Fitting a nanobody to PRTRC system protein C

A histidine sits in a loop of bacterial PRTRC system protein C, offering a ring that can both pack against a partner and hydrogen bond to it. The site around it includes loop prolines, a short strand and a helical stretch that mixes oily and charged side chains. Here we follow a ranked series of nanobody variants against that surface. Every structure and binding outcome below is a computer prediction, and none has been measured.

The target sequence is: MPALKTEVLLREFYYNAIRIPDPGPHLSVDQVRDLLTPRFPEIATASVQGPEDVGNALRYKFVRAIGEKG

The starting nanobody is: EVQLVESGGGVVQPGGSLRLSCAASGFPSDVYINYWYRQAAGIERELIAYIISSGSTGYVDSVKGRFTISRDNSENTMYLQMNSLRAEDTGLYYCARFEIILGPGSPTGPLSDHWGQGTLVTVSS

Here is the predicted structure of the unmutated complex.
Amino acid sequence: MPALKTEVLLREFYYNAIRIPDPGPHLSVDQVRDLLTPRFPEIATASVQGPEDVGNALRYKFVRAIGEKG
Amino acid sequence: EVQLVESGGGVVQPGGSLRLSCAASGFPSDVYINYWYRQAAGIERELIAYIISSGSTGYVDSVKGRFTISRDNSENTMYLQMNSLRAEDTGLYYCARFEIILGPGSPTGPLSDHWGQGTLVTVSS
Repeated sequence: MPALKTEVLLREFYYNAIRIPDPGPHLSVDQVRDLLTPRFPEIATASVQGPEDVGNALRYKFVRAIGEKG
Repeated sequence: EVQLVESGGGVVQPGGSLRLSCAASGFPSDVYINYWYRQAAGIERELIAYIISSGSTGYVDSVKGRFTISRDNSENTMYLQMNSLRAEDTGLYYCARFEIILGPGSPTGPLSDHWGQGTLVTVSS
């Protein structure tokens, strides 16, 4: 029987070189990106790379759109 | 340090409405989550709604469509509008705030949760 990989895997979030602590499983990946907008307003249009399975965690990266002007 | 004070609780009939307020002060971070929790007698506190620093919201299924979380423009006060109240909504309602510190050498995990004293909501049949 295949195992469902939900709330049991840790999540890792990155924006540039900054590691973002996972605020909790009730927040979606998009909500974690949105949480950061007051600090990093440009992240609102960033793409989400991942998940990448890095063992017992899923890694997500928020990547600023190419060519965007500040 | 963040201080949280709830108000607006009271006694209402089933189907009634209440609006709770949570006044907050001492904000060390602009990356945060504000929560409403409730606690019925003999049960652990349960998360019911949240609003994050960007303004996005979430709700548990039992209150979705009936409760609305919001905040004022200063972000010093958040609200919980409770409509179509039911007996099972009776309990102590707490606001809480969870802050994330970002920076070089980021701290491990989130910093402290703050809790208010709670405001009692009683829905009498």

Residues are numbered sequentially along each chain, without an antibody numbering scheme. The histidine is target His26, and the nanobody meets it with Tyr35, Leu47 and Tyr50. All three binding loops, CDR1, CDR2 and CDR3, reach the target. Each trial edits the best design so far, called the baseline, and its edits carry forward only if the variant outranks that baseline.

What does Ile52Phe do in CDR2, where the isoleucine rests against target Leu27, Asp34 and Leu35? Predicted binding is weaker. The variant cannot be placed reliably, so its contacts are unknown, but an aromatic ring may be too bulky for this spot.

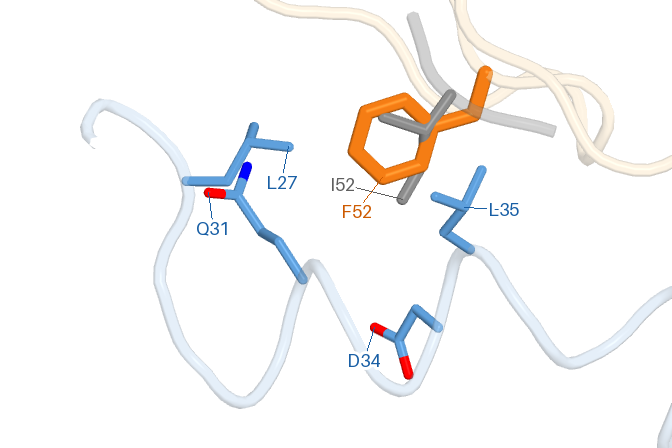
Ile52Phe beside target Leu27, Gln31, Asp34 and Leu35, with the old side chain in gray, the new one in orange and target residues in blue. Only one of the repeated predictions is pictured each time, with dashes for its possible hydrogen bonds; a bond that most other predictions lack is treated as absent in the text.

How do Asp30Thr in CDR1 and Tyr50Met and Ser56Asn in CDR2 fare together? Binder Asp30 grazes target Pro38 and Arg39, and Ser56 grazes Gln31. Tyr50 lies against target His26 and Leu27 and hydrogen bonds to Gln31 and the His26 backbone. Predicted binding is far weaker, with no dependable pose. Losing the tyrosine's ring and hydroxyl is a plausible cause, though the edits are not separated.

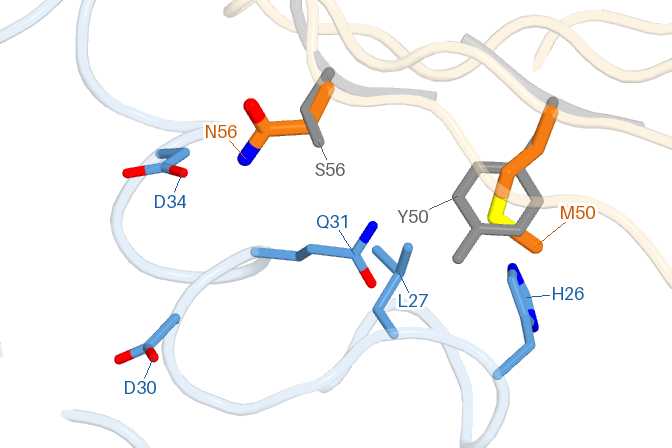
Tyr50Met and Ser56Asn, overlaid on the earlier pose, near target His26, Leu27, Gln31 and Asp34.

What about Ile52Trp, Thr57Gln and Phe98Ile? In CDR2, Ile52 sits on the target's leucines and Thr57 brushes Gln31, while Phe98 of CDR3 contacts target Pro23. The variant is predicted to bind much more weakly. Its placement is uncertain, and crowding by tryptophan is only one possible explanation.

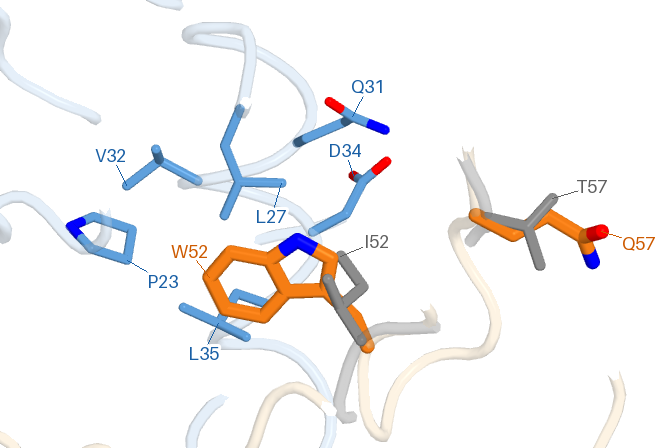
Ile52Trp and Thr57Gln, overlaid on the earlier pose, near target Leu27, Gln31, Asp34 and Leu35.

What if Ile52Val shortens the side chain facing target Leu27, Asp34 and Leu35? Computed binding weakens. No trustworthy pose emerges, but valine, being a carbon smaller, may leave the hydrophobic contact underfilled.

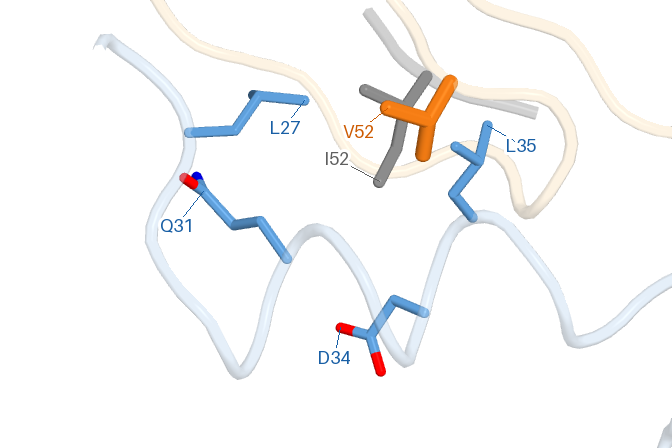
Ile52Val with target Leu27, Gln31, Asp34 and Leu35.

How does CDR2 respond to Ile52Leu, Ser53Asn and Gly58Asn? Beside Ile52 and its leucine contacts, Ser53 hydrogen bonds to the backbone of target Leu35 and touches Pro38, while Gly58 has no regular partner. Predicted binding is weaker. The pose is unresolved, so contacts cannot tell us which edit is responsible.

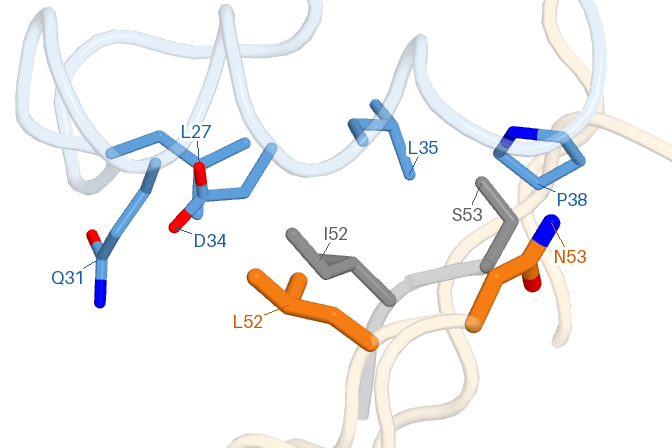
Ile52Leu and Ser53Asn near target Leu27, Asp34, Leu35 and Pro38.

What does Ile52Leu do alone, at the contact with target Leu27, Asp34 and Leu35? Predicted binding is about the same, and the baseline keeps isoleucine. The new side chain still meets both leucines but leaves Asp34. Elsewhere, binder Asp30 gains target Arg39 and Ile33 gains Leu35, while Ser53 loses Pro38. An aliphatic side chain of this size seems to fit, which suggests that the previous trial's loss involves one or both asparagines.

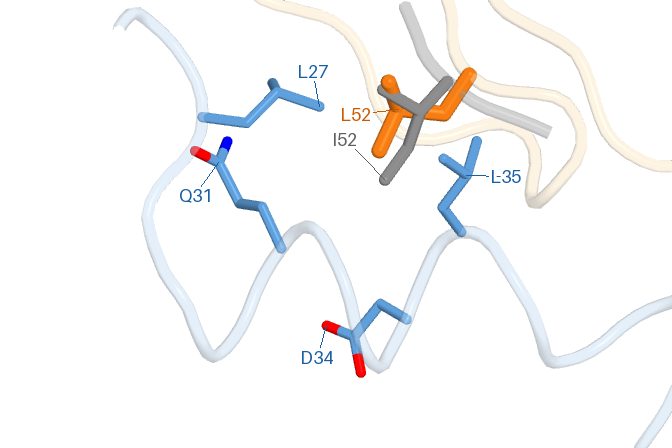
Ile52Leu with target Leu27, Gln31, Asp34 and Leu35.

And Ile52His, which swaps the isoleucine on that same patch for an imidazole ring? Modelled binding is far weaker, and the variant has no reliable placement. A polar ring is probably a poor partner for the target's leucines, which offer no side-chain hydrogen bonds to repay its burial.

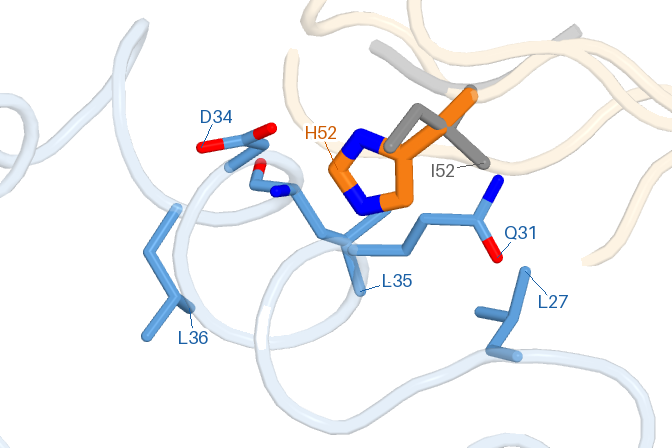
Ile52His, overlaid on the earlier pose, near target Leu27, Asp34, Leu35 and Leu36.

What comes of Pro110Arg in CDR3, where the proline makes no lasting contact with the target? Predicted binding is stronger, and this variant becomes the baseline. The arginine only skims target Pro21, but in CDR1, Asp30 now meets target Pro38 and Val31 reaches Leu36 and Arg39. The arginine's own contact hardly explains the gain. Removing a rigid proline may let the nanobody settle differently.

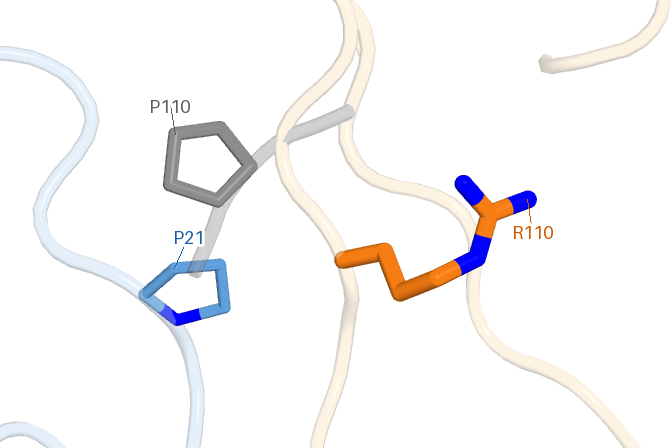
Pro110Arg near target Pro21, with the old binder overlaid on the new pose.

What happens with Pro28Thr, Ile52Leu and Ser56Thr? Pro28 in CDR1 has no steady partner. In this baseline, Ile52 touches target Gln31, Asp34 and Leu35, and Ser56 hydrogen bonds to Gln31. The prediction is for stronger binding, so all three edits join the baseline. Leu52 rests on target Leu27 and Leu35, and both Thr56 and the unchanged Ser54 hydrogen bond to Asp34. Thr28 remains unengaged, and Ser53 loses target Pro38. Since Ile52Leu alone was neutral earlier, the hydroxyls around the Asp34 carboxylate are an attractive explanation, though not an isolated one.

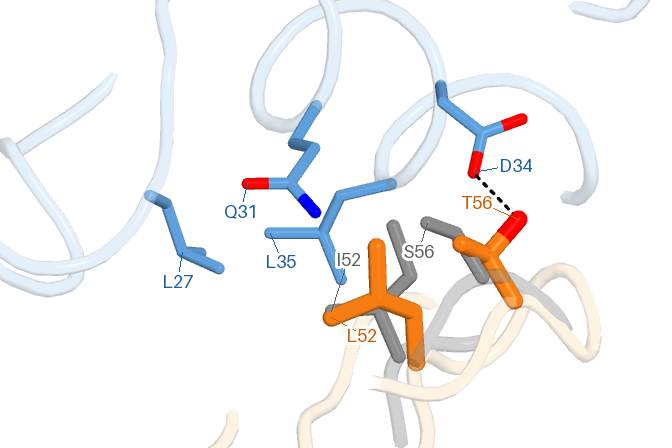
Ile52Leu and Ser56Thr with target Leu27, Gln31, Asp34 and Leu35.

How do Ser54Asn, Ile100Val and Leu102Ile compare? Ser54 bonds to target Asp34, while Ile100 and Leu102 in CDR3 touch target Pro21 and Phe40, respectively. Predicted binding comes out weaker. Val100 keeps its partner, Ile102 adds target Ile18 and Ile20, and Tyr35 gains a bond to the Pro23 backbone. However, Asn54 scarcely reaches Asp34, binder Asp30 and Val31 leave Arg39, and Tyr50 loses its bond to Gln31. Those losses along the helical stretch may outweigh the added packing.

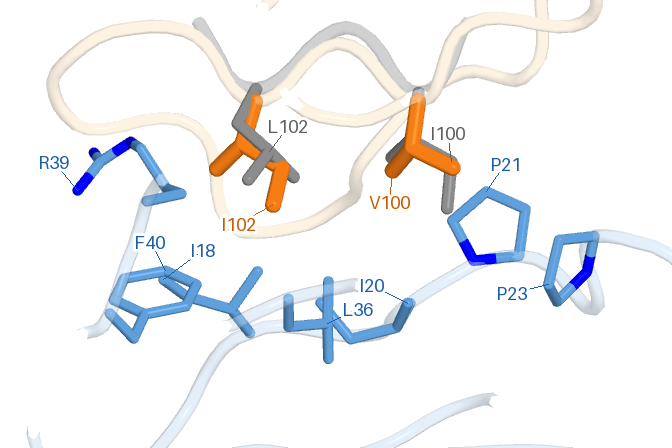
Leu102Ile and Ile100Val near target Ile18, Ile20, Pro21 and Phe40.

What is the effect of Tyr50Ala, given that the tyrosine lies on target His26 and Leu27 and bonds to Gln31? The variant has weaker predicted binding. Alanine makes no persistent contact, and this single edit supports the idea that the tyrosine's packing, hydrogen bonding or both contribute.

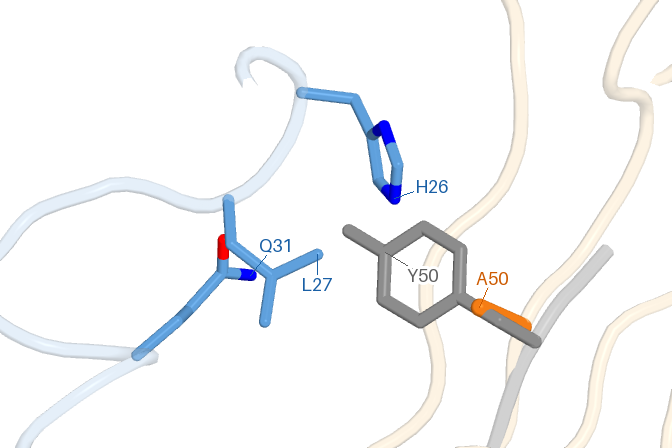
Tyr50Ala with target His26, Leu27 and Gln31.

What about Phe98Leu, at a CDR3 position that has no steady target contact in the current baseline? Predicted binding strengthens, and Leu98 is carried forward. It settles against target Pro23, while binder Leu111 gives up its contact there. The smaller, more flexible side chain may fit the proline ring better than phenylalanine does.

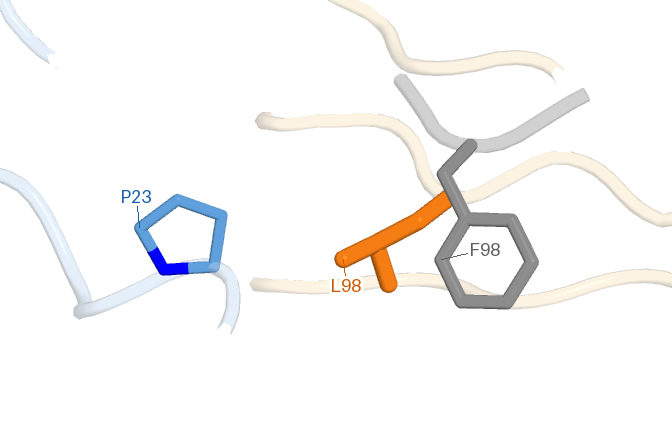
Phe98Leu beside target Pro23.

Where do Val31Glu, Tyr35Gln and Thr56Lys lead? In CDR1, Val31 nestles against target Leu35, Leu36 and Arg39, and Tyr35 both touches and hydrogen bonds to His26. Thr56 bonds to target Asp34. Computed binding is far weaker. Lys56 forms a salt bridge with Asp34, and Glu31 touches target Pro38 and bonds to the Arg39 backbone, but it leaves the leucines, and Gln35 hardly reaches His26. Binder Tyr50 and Ser53 also lose their hydrogen bonds. The new polar contacts apparently cannot replace what is lost.

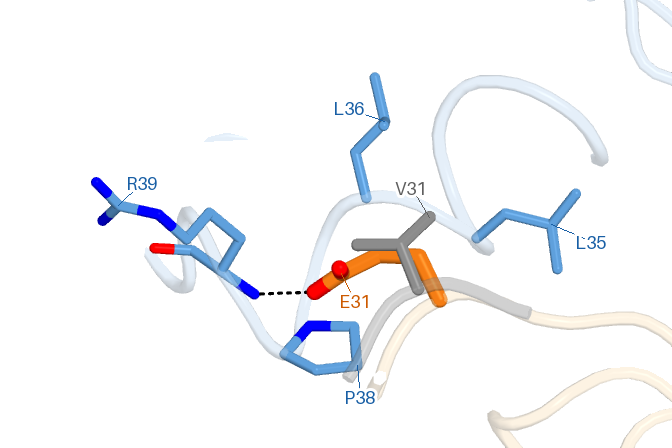
Val31Glu with target Leu35, Leu36, Pro38 and Arg39.

How does CDR3 take Leu98Val, Pro107Glu and Thr108Asn? Leu98 contacts target Pro23, Pro107 shares a backbone hydrogen bond with target Arg19, and Thr108 leans on that arginine. Predicted binding is weaker. Asn108 adds a bond to the Arg19 backbone and Leu111 returns to Pro23, but Val98 only grazes that proline, and Glu107 loses the backbone bond, merely brushing target Ile18. Either the shorter side chain at 98 or the disturbed backbone pairing could be responsible.

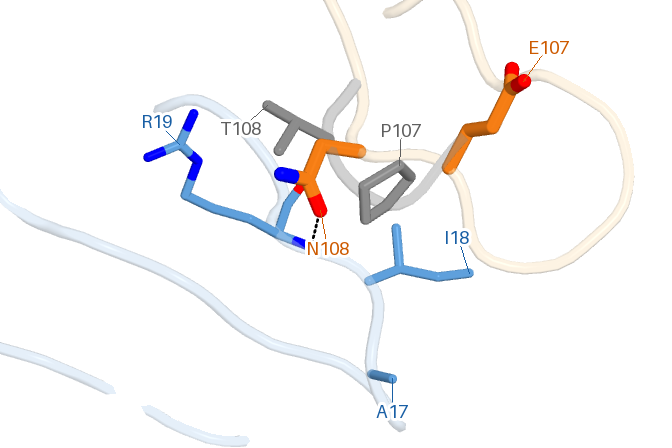
Thr108Asn and Pro107Glu beside target Ala17, Ile18 and Arg19.

What does Tyr35Trp do where the tyrosine packs against and hydrogen bonds to target His26? Predicted binding falls sharply. Tryptophan loses both interactions and makes only glancing contact with target Pro23. Being aromatic is evidently not enough, and the histidine seems to call for tyrosine's size and hydroxyl position.

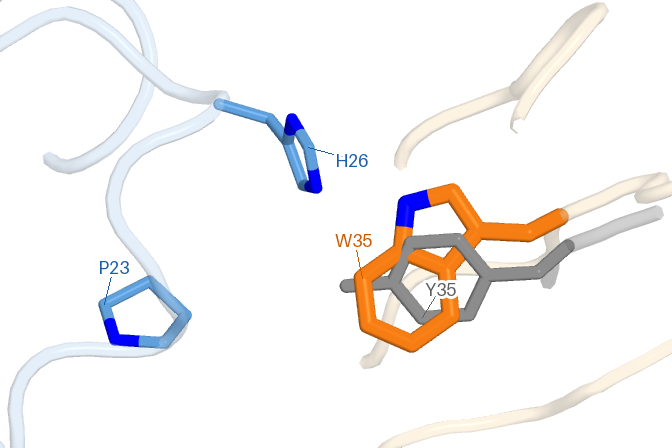
Tyr35Trp with target Pro23 and His26.

What follows from Asp30Gln, where the binder's aspartate rests against target Arg39? Predicted binding is essentially unchanged, so the baseline stands. Glutamine retains Arg39, touches target Pro38 and hydrogen bonds to its backbone. These additions may simply offset the loss of a negative charge near the arginine.

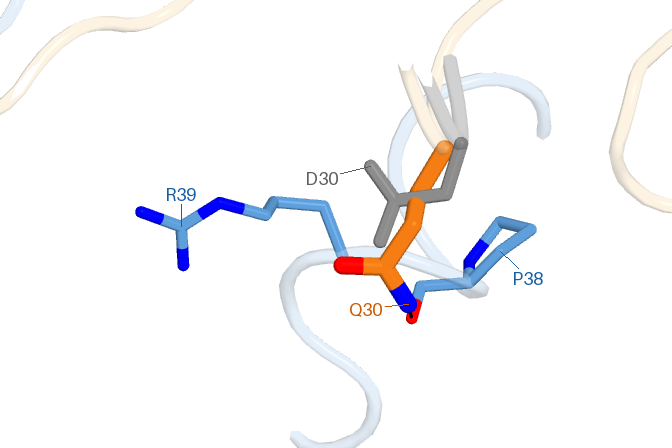
Asp30Gln beside target Pro38 and Arg39.

How about Gly109Glu in CDR3, where glycine pairs backbone to backbone with target Arg19? The modelled binding is weaker. Glutamate forms a salt bridge with Arg19 and packs against it and target Pro21, but the backbone bonds from binder positions 107 and 109 disappear. Glycine probably permits a close approach to the strand that is worth more than the charge pair.

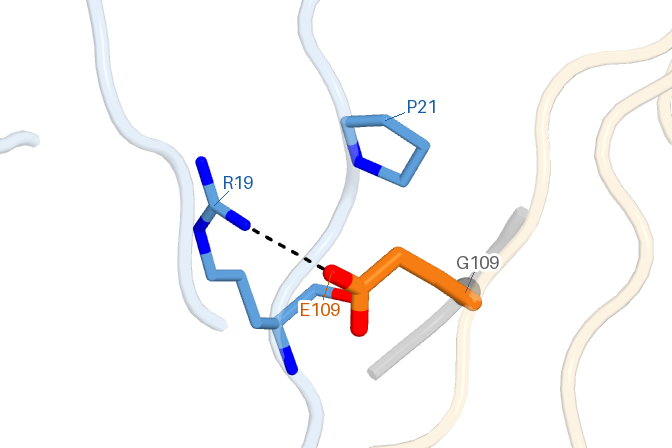
Gly109Glu with target Arg19 and Pro21.

What do Asp30Tyr, Ser54Thr and Arg110Gly do together? Binder Asp30 touches target Arg39, Ser54 bonds to Asp34, and Arg110 skims Pro21. Predicted binding drops. Tyr30 only brushes target Pro38, Thr54 trades Asp34 for Pro38, and Gly110 still skims Pro21. Binder Val31 also loses Arg39, Ile33 loses Leu27, and Tyr50 loses its bond to Gln31. This suggests a shift along the helical stretch, though no single edit can be blamed.

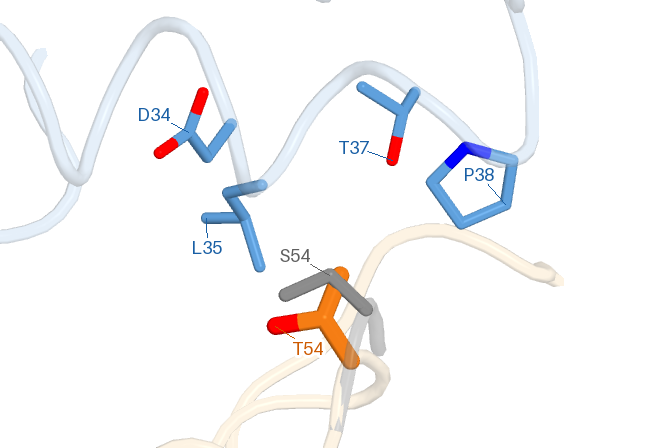
Ser54Thr near target Asp34, Leu35, Thr37 and Pro38.

What results from Leu102Phe, Pro107Asp and Arg110Tyr in CDR3? Leu102 contacts target Phe40, Pro107 pairs with the Arg19 backbone, and Arg110 lightly touches Pro21. Predicted binding stays about level, and the baseline is retained. Phe102 exchanges Phe40 for target Ile18, Ile20 and Arg39, Asp107 keeps the backbone bond, and Tyr110 barely reaches Pro21. These positions seem to allow some variety when the backbone pairing survives, although opposing effects could be cancelling.

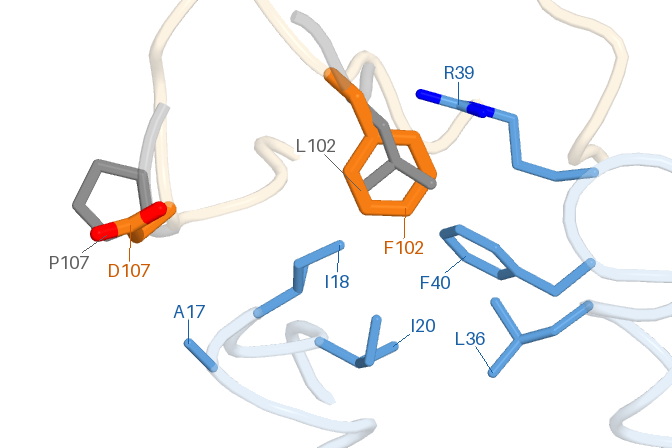
Leu102Phe and Pro107Asp near target Ile18, Ile20, Arg39 and Phe40.

The best design overall carries Pro28Thr, Ile52Leu, Ser56Thr, Phe98Leu and Pro110Arg. Its predicted binding is far stronger than that of the start, and its interface is modelled with confidence.

Its sequence is: EVQLVESGGGVVQPGGSLRLSCAASGFTSDVYINYWYRQAAGIERELIAYILSSGTTGYVDSVKGRFTISRDNSENTMYLQMNSLRAEDTGLYYCARLEIILGPGSPTGRLSDHWGQGTLVTVSS

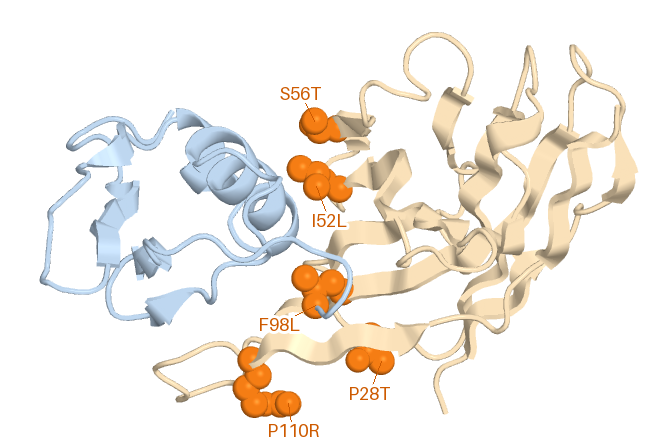
The final complex, with the target in pale blue, the binder in pale orange and side chains that differ from the start as orange spheres.

So what does this target want from a binder? Around target His26, the predictions favor tyrosines at binder positions 35 and 50, supplying rings and hydroxyls, with framework Leu47 alongside. Target Leu27, Leu35 and Leu36 are covered by aliphatic side chains, the binder's Val31, Ile33 and Leu52. Position 52 accepts leucine or isoleucine, while valine, phenylalanine and especially histidine weaken predicted binding. Next to it, the favored design uses small hydroxyl residues, with Ser53 bonding to the backbone of target Leu35, and Ser54 and Thr56 to Asp34.

In CDR3, the predictions favor leucine at 98 against target Pro23, hydrophobic side chains at 100 and 102, arginine over proline at 110, and a glycine at 109 that lets the loop pair with the backbone of target Arg19. They argue against replacing either tyrosine at the histidine, putting a ring at position 52, or accepting a salt bridge at the cost of existing packing and backbone hydrogen bonds.